# A minibinder for the transcriptional regulator MraZ

The binder covers a surface of MraZ, from the PVC group, where helices meet strands, with hydrophobic side chains in the middle and charged ones around them. It is a 91-residue helical minibinder. All structures and binding outcomes described here are computed, and none is measured.

Target sequence: MNTLESKTEELFVGSYHHSLDPKRRLIIPSTWRSLLGDSLRLFVFPHPDKQCLFLYTLQEMNRRLAQLRSADAVDENDHQAIRALTASADALAVDAQGRVRIKDELLAHAAVQNKVVLVGTLTRIELWSEEKFDLALPTDSPLAENTFFGSY

Starting binder sequence: SKKKKKKEEEDAAAFWELAEELFDTLESNEDPDDGFDEFDAKFDKLKKSGELSAIVTLEMMVFMGTIDQLMRNEGMSVAELRAMARAERAQ

Here is the predicted structure of the unmutated complex.
């Protein structure tokens, strides 16, 4: 009904190739920095099936968490299914130049050594190593989605 | 069911214990960035210990982000934020 305008303001699109800087920080594309809103934090999760990471804004985290709460209490199966992934999740501070530092264990999950690709997937950002991104050519994907990690 | 309600009460208690720890940590550091860094180290250990449910972990991550935003963008003090959080809990 009345929320379509606010939803269209938070879309991540495009892909950007970057390298980690000498202090192993990753720049968030300038075209996306306004989409982060007032929060200077991004929330990173390992993808359950692929060697990539998801990044959410605070606003998107709030939206998905509200949906999780309203789906009746968290189902015991959903709780157990996302437990390991949330244990590795992190909240990233975005510095004044738009950079974040991702913990080595998360970078290892995505097989990132230096070169990364950031892909906007509308409501979230995906982070890939350049090597894994090249290997992740379009394929049919499983149809099953869980409550927290599913597409919009 | 009584098990589901007890679990929700345990989760709420765990969340509010962490929220008070966050405020304590922020109060003991002059620079909020140092306080968040210190708390994050404790929180990371708890996430990996298996003591926190996924829901508490996610709620706490969002809470930290919200507190950070209110301190930076609205200039709220730790004392004001703690009072607000306690008022929310009492409802």
């Amino acid at each position: 009904m009345n929320t379509l305008e606010s939803k269209t303001e938070e879309l991540f699109v495009g892909s950007y190739h970057h390298s980690l800087d000498p202090k192993r920080r990753l720049i968030i594309p300038s075209t996306w920095r306004s989409l982060l809103g007032d929060s200077l934090r991004l929330f990173v999760f390992p993808h359950p099936d692929k060697q990539c990471l998801f990044l959410y804004t605070l606003q998107e985290m709030n939206r998905r968490l509200a949906q999780l709460r309203s789906a009746d209490a968290v189902d015991e199966n959903d709780h157990q299914a996302i437990r390991a992934l949330t244990a590795s999740a992190d909240a990233l501070a975005v510095d004044a130049q738009g950079r974040v530092r991702i913990k080595d264990e998360l970078l290892a999950h995505a097989a990132v050594q230096n070169k990364v690709v950031l892909v906007g997937t509308l409501t979230r950002i995906e982070l890939w190593s350049e090597e894994k991104f090249d290997l992740a050519l379009p394929t049919d994907s499983p149809l099953a989605e869980n409550t927290f990690f599913g597409s919009y | 069911s009584k098990k589901k309600k007890k679990k929700e009460e345990e989760d709420a208690a765990a969340f509010w214990e962490l929220a008070e720890e966050l405020f304590d940590t922020l109060e003991s550091n002059e620079d909020p960035d140092d306080g968040f860094d210190e708390f994050d180290a404790k929180f990371d250990k708890l996430k990996k210990s298996g003591e926190l449910s996924a829901i508490v972990t996610l709620e706490m991550m969002v809470f930290m982000g919200t507190i950070d935003q209110l301190m930076r963008n609205e200039g709220m003090s730790v004392a004001e934020l703690r009072a607000m959080a306690r008022a929310e809990r009492a409802q």

Each step makes one or more replacements in the parent sequence, the best binder so far, and is compared with it. Replacements carry forward only when a step yields a new parent.

## Helix 3 and the flanking contacts

With Q69K, the binder is predicted to be a comparable hit to the parent sequence. Glutamine and lysine at this helix 3 position both rest against target D38, and the added positive charge forms no steady salt bridge.

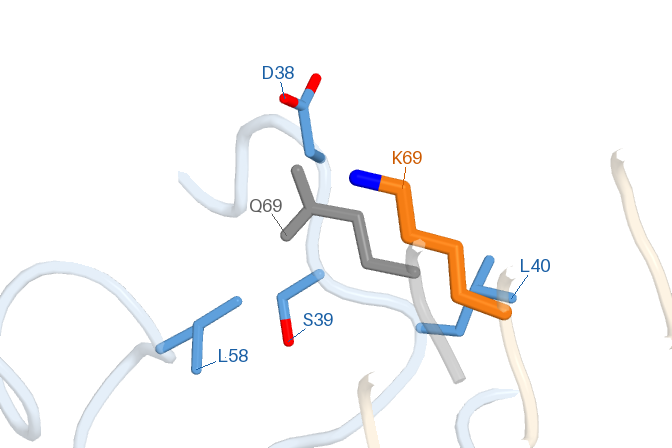
Q69K, with the old side chain gray, the new one orange, and target D38, S39, L40 and L58 blue. Here and below, any dashes link polar atoms that lie close in one sampled model; some don't hold up in repeat predictions, and the text doesn't count them.

Together, K7R, I55M and R72H make the binder stick more tightly in the model, giving a new parent. On helix 1, R7 gains a salt bridge to target E76 and a hydrogen bond to target H79, where lysine had no steady partner. On helix 3, the longer M55 keeps target L68 and adds L65 and H79, while H72 retains contact with target L40. Either set of new contacts could explain the gain.

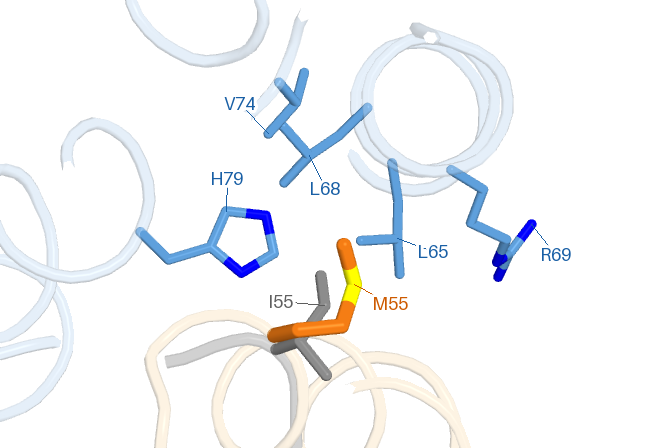
I55M beside target L65, L68, R69 and H79.

Following K48Y and E59K, predicted binding is greatly reduced. Tyrosine on helix 2 gives up the salt bridge to target E105. On helix 3, K59 still touches target L65 but puts a positive charge beside target R69, formerly the glutamate's partner. Both changes plausibly hurt.

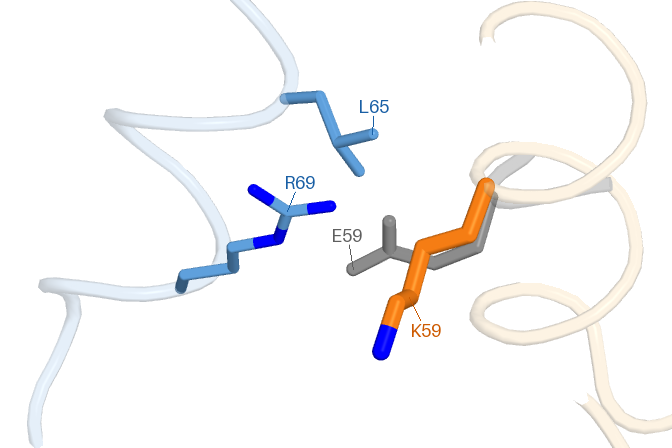
E59K beside target L65 and R69.

V62A makes for a better predicted binder and is carried forward. The smaller helix 3 side chain keeps target M61 and loses target L65, while binder L58 now reaches target M61 and binder M55 leaves target H79. Less bulk may let the helix settle into the hydrophobic patch.

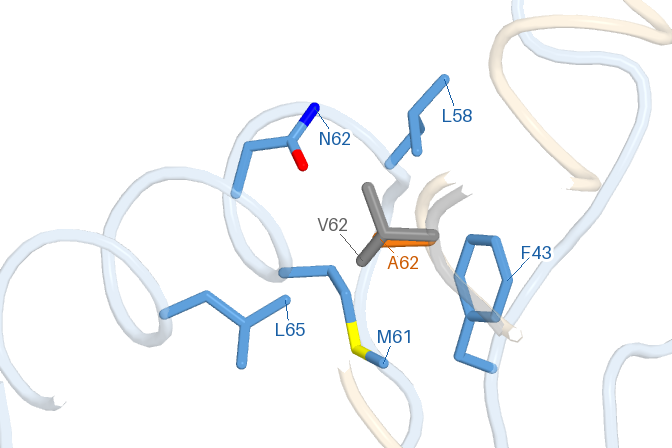
V62A among target F43, L58, M61, N62 and L65.

## The target's loops

The binder with K4R, L46K and N73K is a stronger predicted hit and becomes the parent sequence. On helix 1, K4 only grazes target D72 and A73, whereas R4 hydrogen-bonds to the backbone of target A71. On helix 3, K73 trades a hydrogen bond to the target D38 backbone for packing against D38 and L40. Position 46 on helix 2 has no steady contact either way. The loop contacts may help, though no replacement is tested alone.

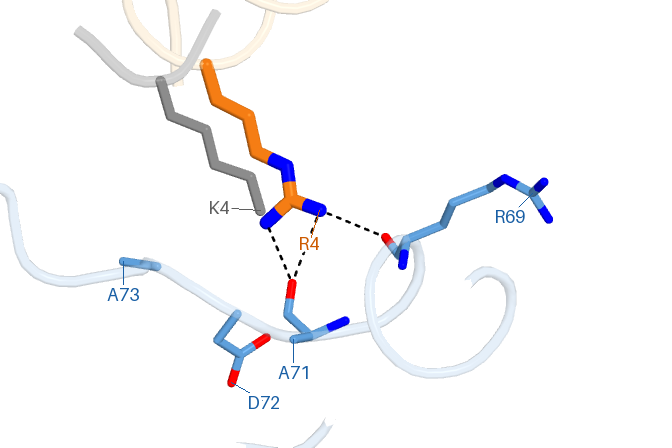
K4R near target R69, A71, D72 and A73.

R4K and L70Q leave the binder sticking about as before in the model. Lysine moves the hydrogen bond from the backbone of target A71 to that of D72, so either basic residue seems to serve. Neither leucine nor glutamine at helix 3 position 70 engages the target steadily.

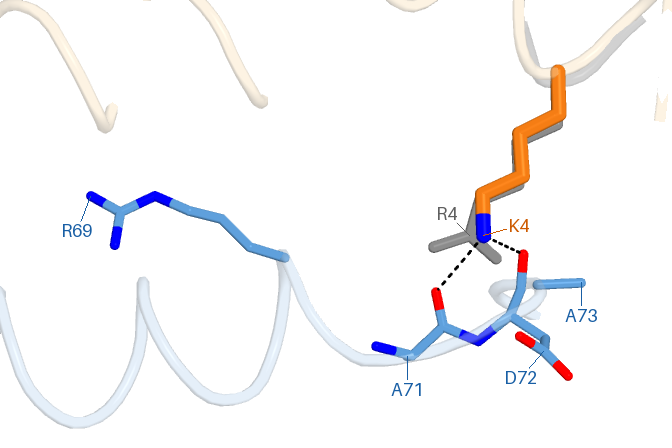
R4K near target R69, A71, D72 and A73.

## The hydrophobic centre and its border

Following M61W, G65W and D68L, all on helix 3, computed binding drops sharply. W61 keeps methionine's partners and adds target A91, and W65 presses against target R41, F43 and A91, where glycine made little contact. L68 loses target L40 and the R41 salt bridge, and helix 2 loses its bridges to target K103 and E105. The bulky rings may shift the binder enough to break these pairings.

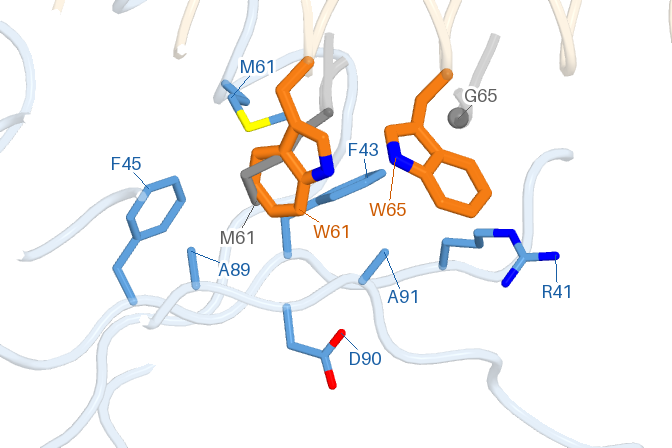
M61W and G65W with target R41, F43, F45, M61 and A91.

H72I makes for an essentially unchanged binder in the prediction. Isoleucine lies against target L40, as histidine and arginine do, suggesting that this spot late in helix 3 accepts varied side chains.

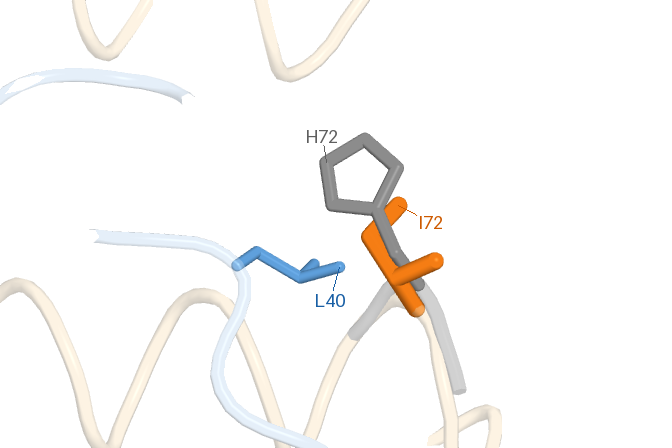
H72I beside target L40.

With F36P and L58F, the binder is a far weaker predicted hit. F58 keeps leucine's contacts in the hydrophobic centre and adds target L68, while position 36 remains at the fringe of target R41. The contacts hardly explain the loss. Proline may disrupt helix 2, or the ring may crowd the centre.

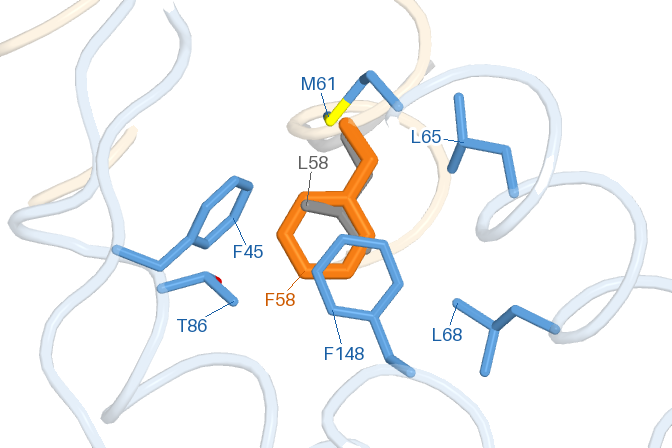
L58F among target F45, M61, L65, L68, T86 and F148.

G50P and M61L are expected to leave the binder sticking much as before. Position 50, in a loop, only skims target R83 with either residue. Binder L61 loses target F45 but keeps F43, M61, A89 and D90, apparently enough to stand in for methionine.

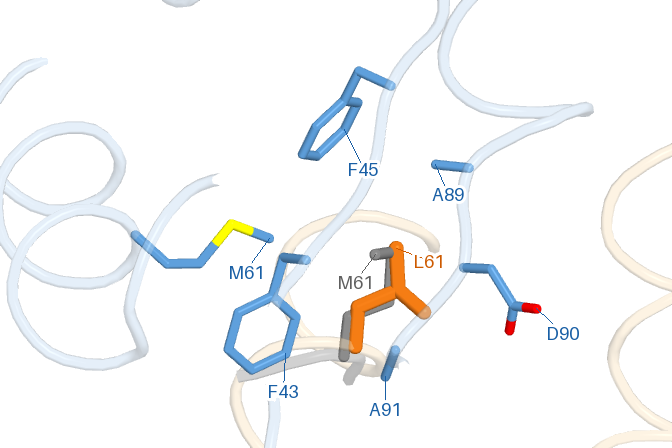
M61L with target F43, F45, M61, A89 and D90.

## The charged rim

Following D44S, E59M and T66M, modelled binding is reduced. On helix 2, S44 holds target K103 by a hydrogen bond in place of a salt bridge. M59 loses the bridge to target R69 and most contact with target L65, while position 66 on helix 3 still just brushes target L58. The lost charge pairs are the likely cost.

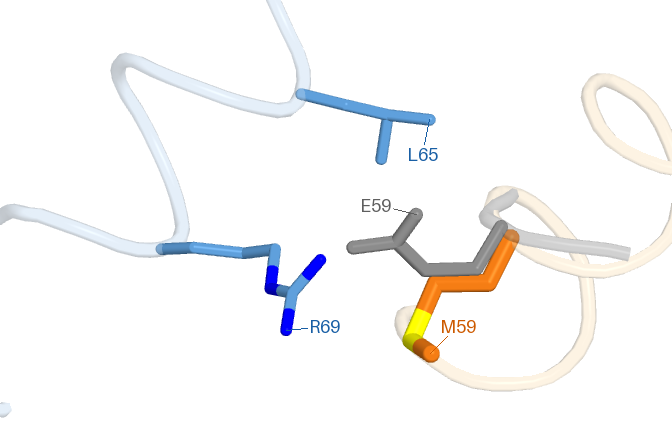
E59M beside target L65 and R69.

G50D, D68L and L70I make for a binder predicted to match the parent sequence. L68 touches target L40 and R41 without aspartate's salt bridge, and position 70 still has no steady partner. New bridges, from D50 to target R83 and from binder K73 to target D38, may offset that loss and the thinner packing around binder M61.

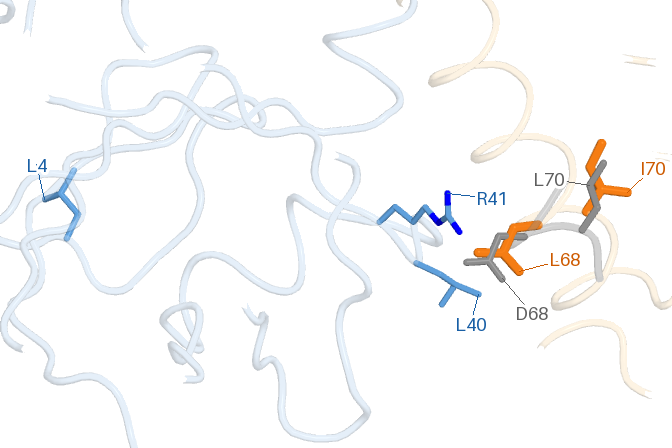
D68L and L70I with target L4, L40 and R41.

The binder with D40N and I67T is a stronger predicted hit and becomes the new parent. On helix 2, N40 exchanges a salt bridge with target R41 for a hydrogen bond to target D90. Binder D40 lies close to that acid in the starting design, so a neutral amide may avoid repulsion. Position 67 on helix 3 has no steady contact before or after, but could contribute indirectly.

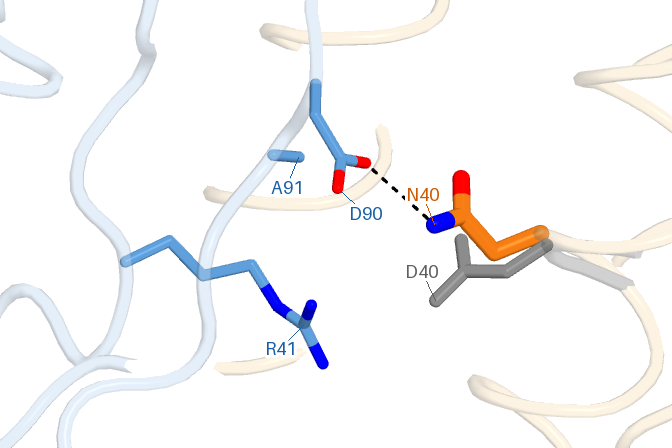
D40N near target R41, D90 and A91.

## Helix 3 against the target's helices

A54L and E59L make the binder stick less tightly in the model. L54 keeps target I82 and swaps R83 for H79 and T86, while binder T57 and L58 lose target T86. L59 forfeits the salt bridge to target R69 and scarcely reaches target L65. Crowding and the missing charge may both matter.

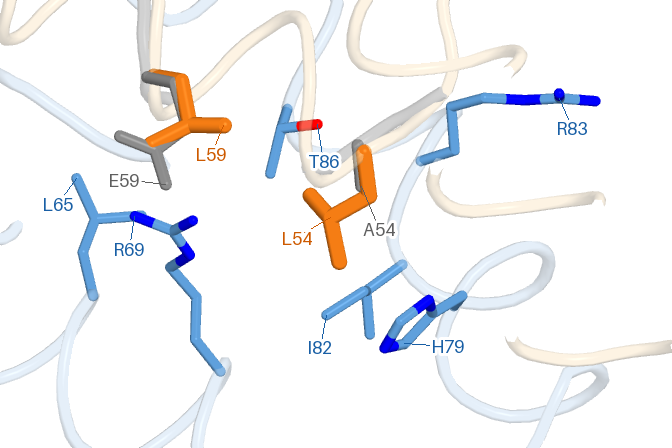
A54L and E59L with target L65, R69, H79, I82, R83 and T86.

Following L58V, predicted binding is reduced. Valine meets the same target residues, F45, M61, L65, T86 and F148, though binder A54 loses target R83. The shorter, beta-branched side chain probably fills the pocket less well, and it is also less suited to a helix.

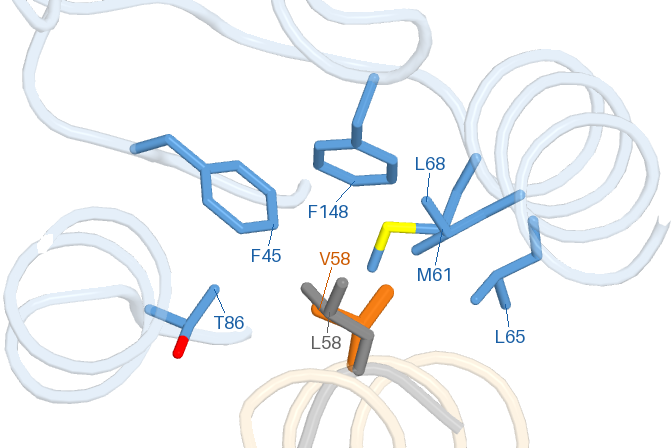
L58V among target F45, M61, L65, T86 and F148.

## Helix 2 and the target's strands

F36P, K48V and D68R make for a much worse predicted binder. V48 loses the salt bridge to target E105, and R68 sets a like charge against target R41, previously aspartate's partner. P36 loses a faint contact with target R41 and may distort helix 2, where N40 no longer bonds to target D90.

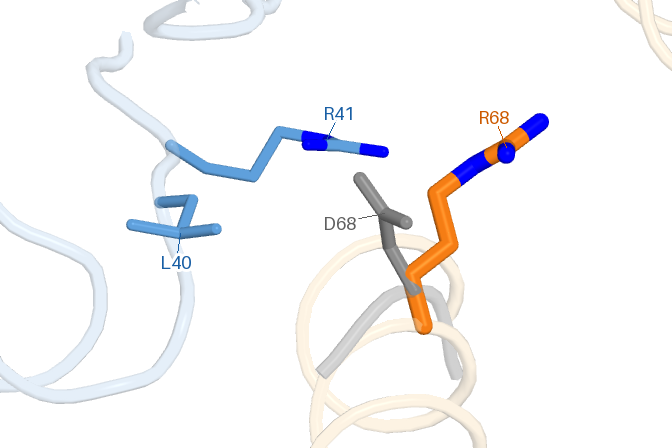
D68R beside target L40 and R41.

With F36Y, K47T and Q69F, the binder is predicted to be a far weaker hit than the parent sequence. On helix 2, T47 keeps target A87 but loses lysine's hydrogen bond to the target A89 backbone, and binder E59 slips off target L65. Position 36 stays marginal to target R41, and position 69 stays against target D38. The lost hydrogen bond is a plausible cause, but is not isolated.

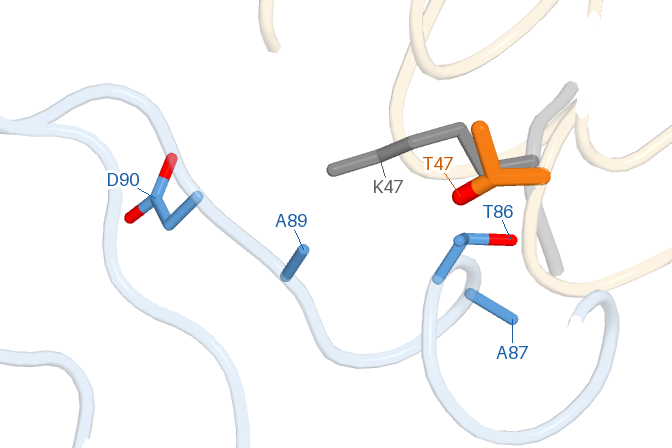
K47T near target T86, A87, A89 and D90.

## The whole interface

The best design carries K4R, K7R, D40N, L46K, I55M, V62A, I67T, R72H and N73K. It is predicted to bind far better than the start, and its interface is modelled with confidence, although the early R7 contacts are no longer steady.

Final binder sequence: SKKRKKREEEDAAAFWELAEELFDTLESNEDPDDGFDEFNAKFDKKKKSGELSAMVTLEMMAFMGTTDQLMHKEGMSVAELRAMARAERAQ

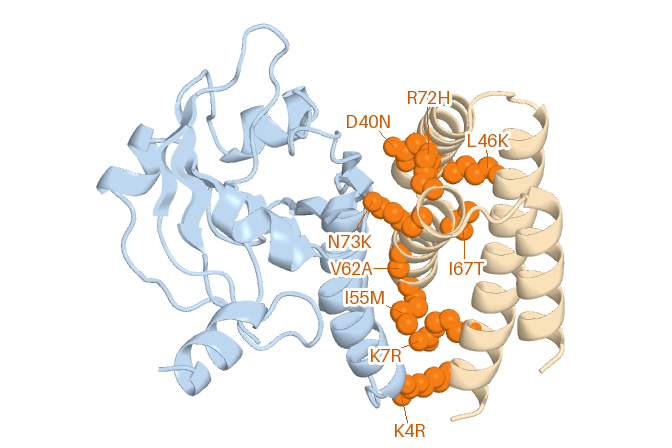
The final complex, with the target pale blue, the binder pale orange, and side chains that differ from the start as orange spheres.

The predictions favor a binder whose helix 3 presents moderately sized hydrophobic side chains: leucine at 58, methionine at 55, and methionine or leucine at 61, with small alanines at 54 and 62. Around these, they favor binder E59 opposite target R69, binder D44 and K48 opposite target K103 and E105, and hydrogen bonds from binder N40 and K47 to target D90 and the A89 backbone. Binder D68 suits target R41, though leucine is tolerated there alongside new salt bridges elsewhere. Binder position 4 accepts either arginine or lysine, and position 72 is permissive.

Valine at binder position 58 is disfavored on its own. On the evidence of combined replacements, the predictions also argue against removing the acid at 59 or the lysines at 47 and 48, placing positive charges beside target R41 or R69, pairing tryptophans at 61 and 65, and putting proline in helix 2.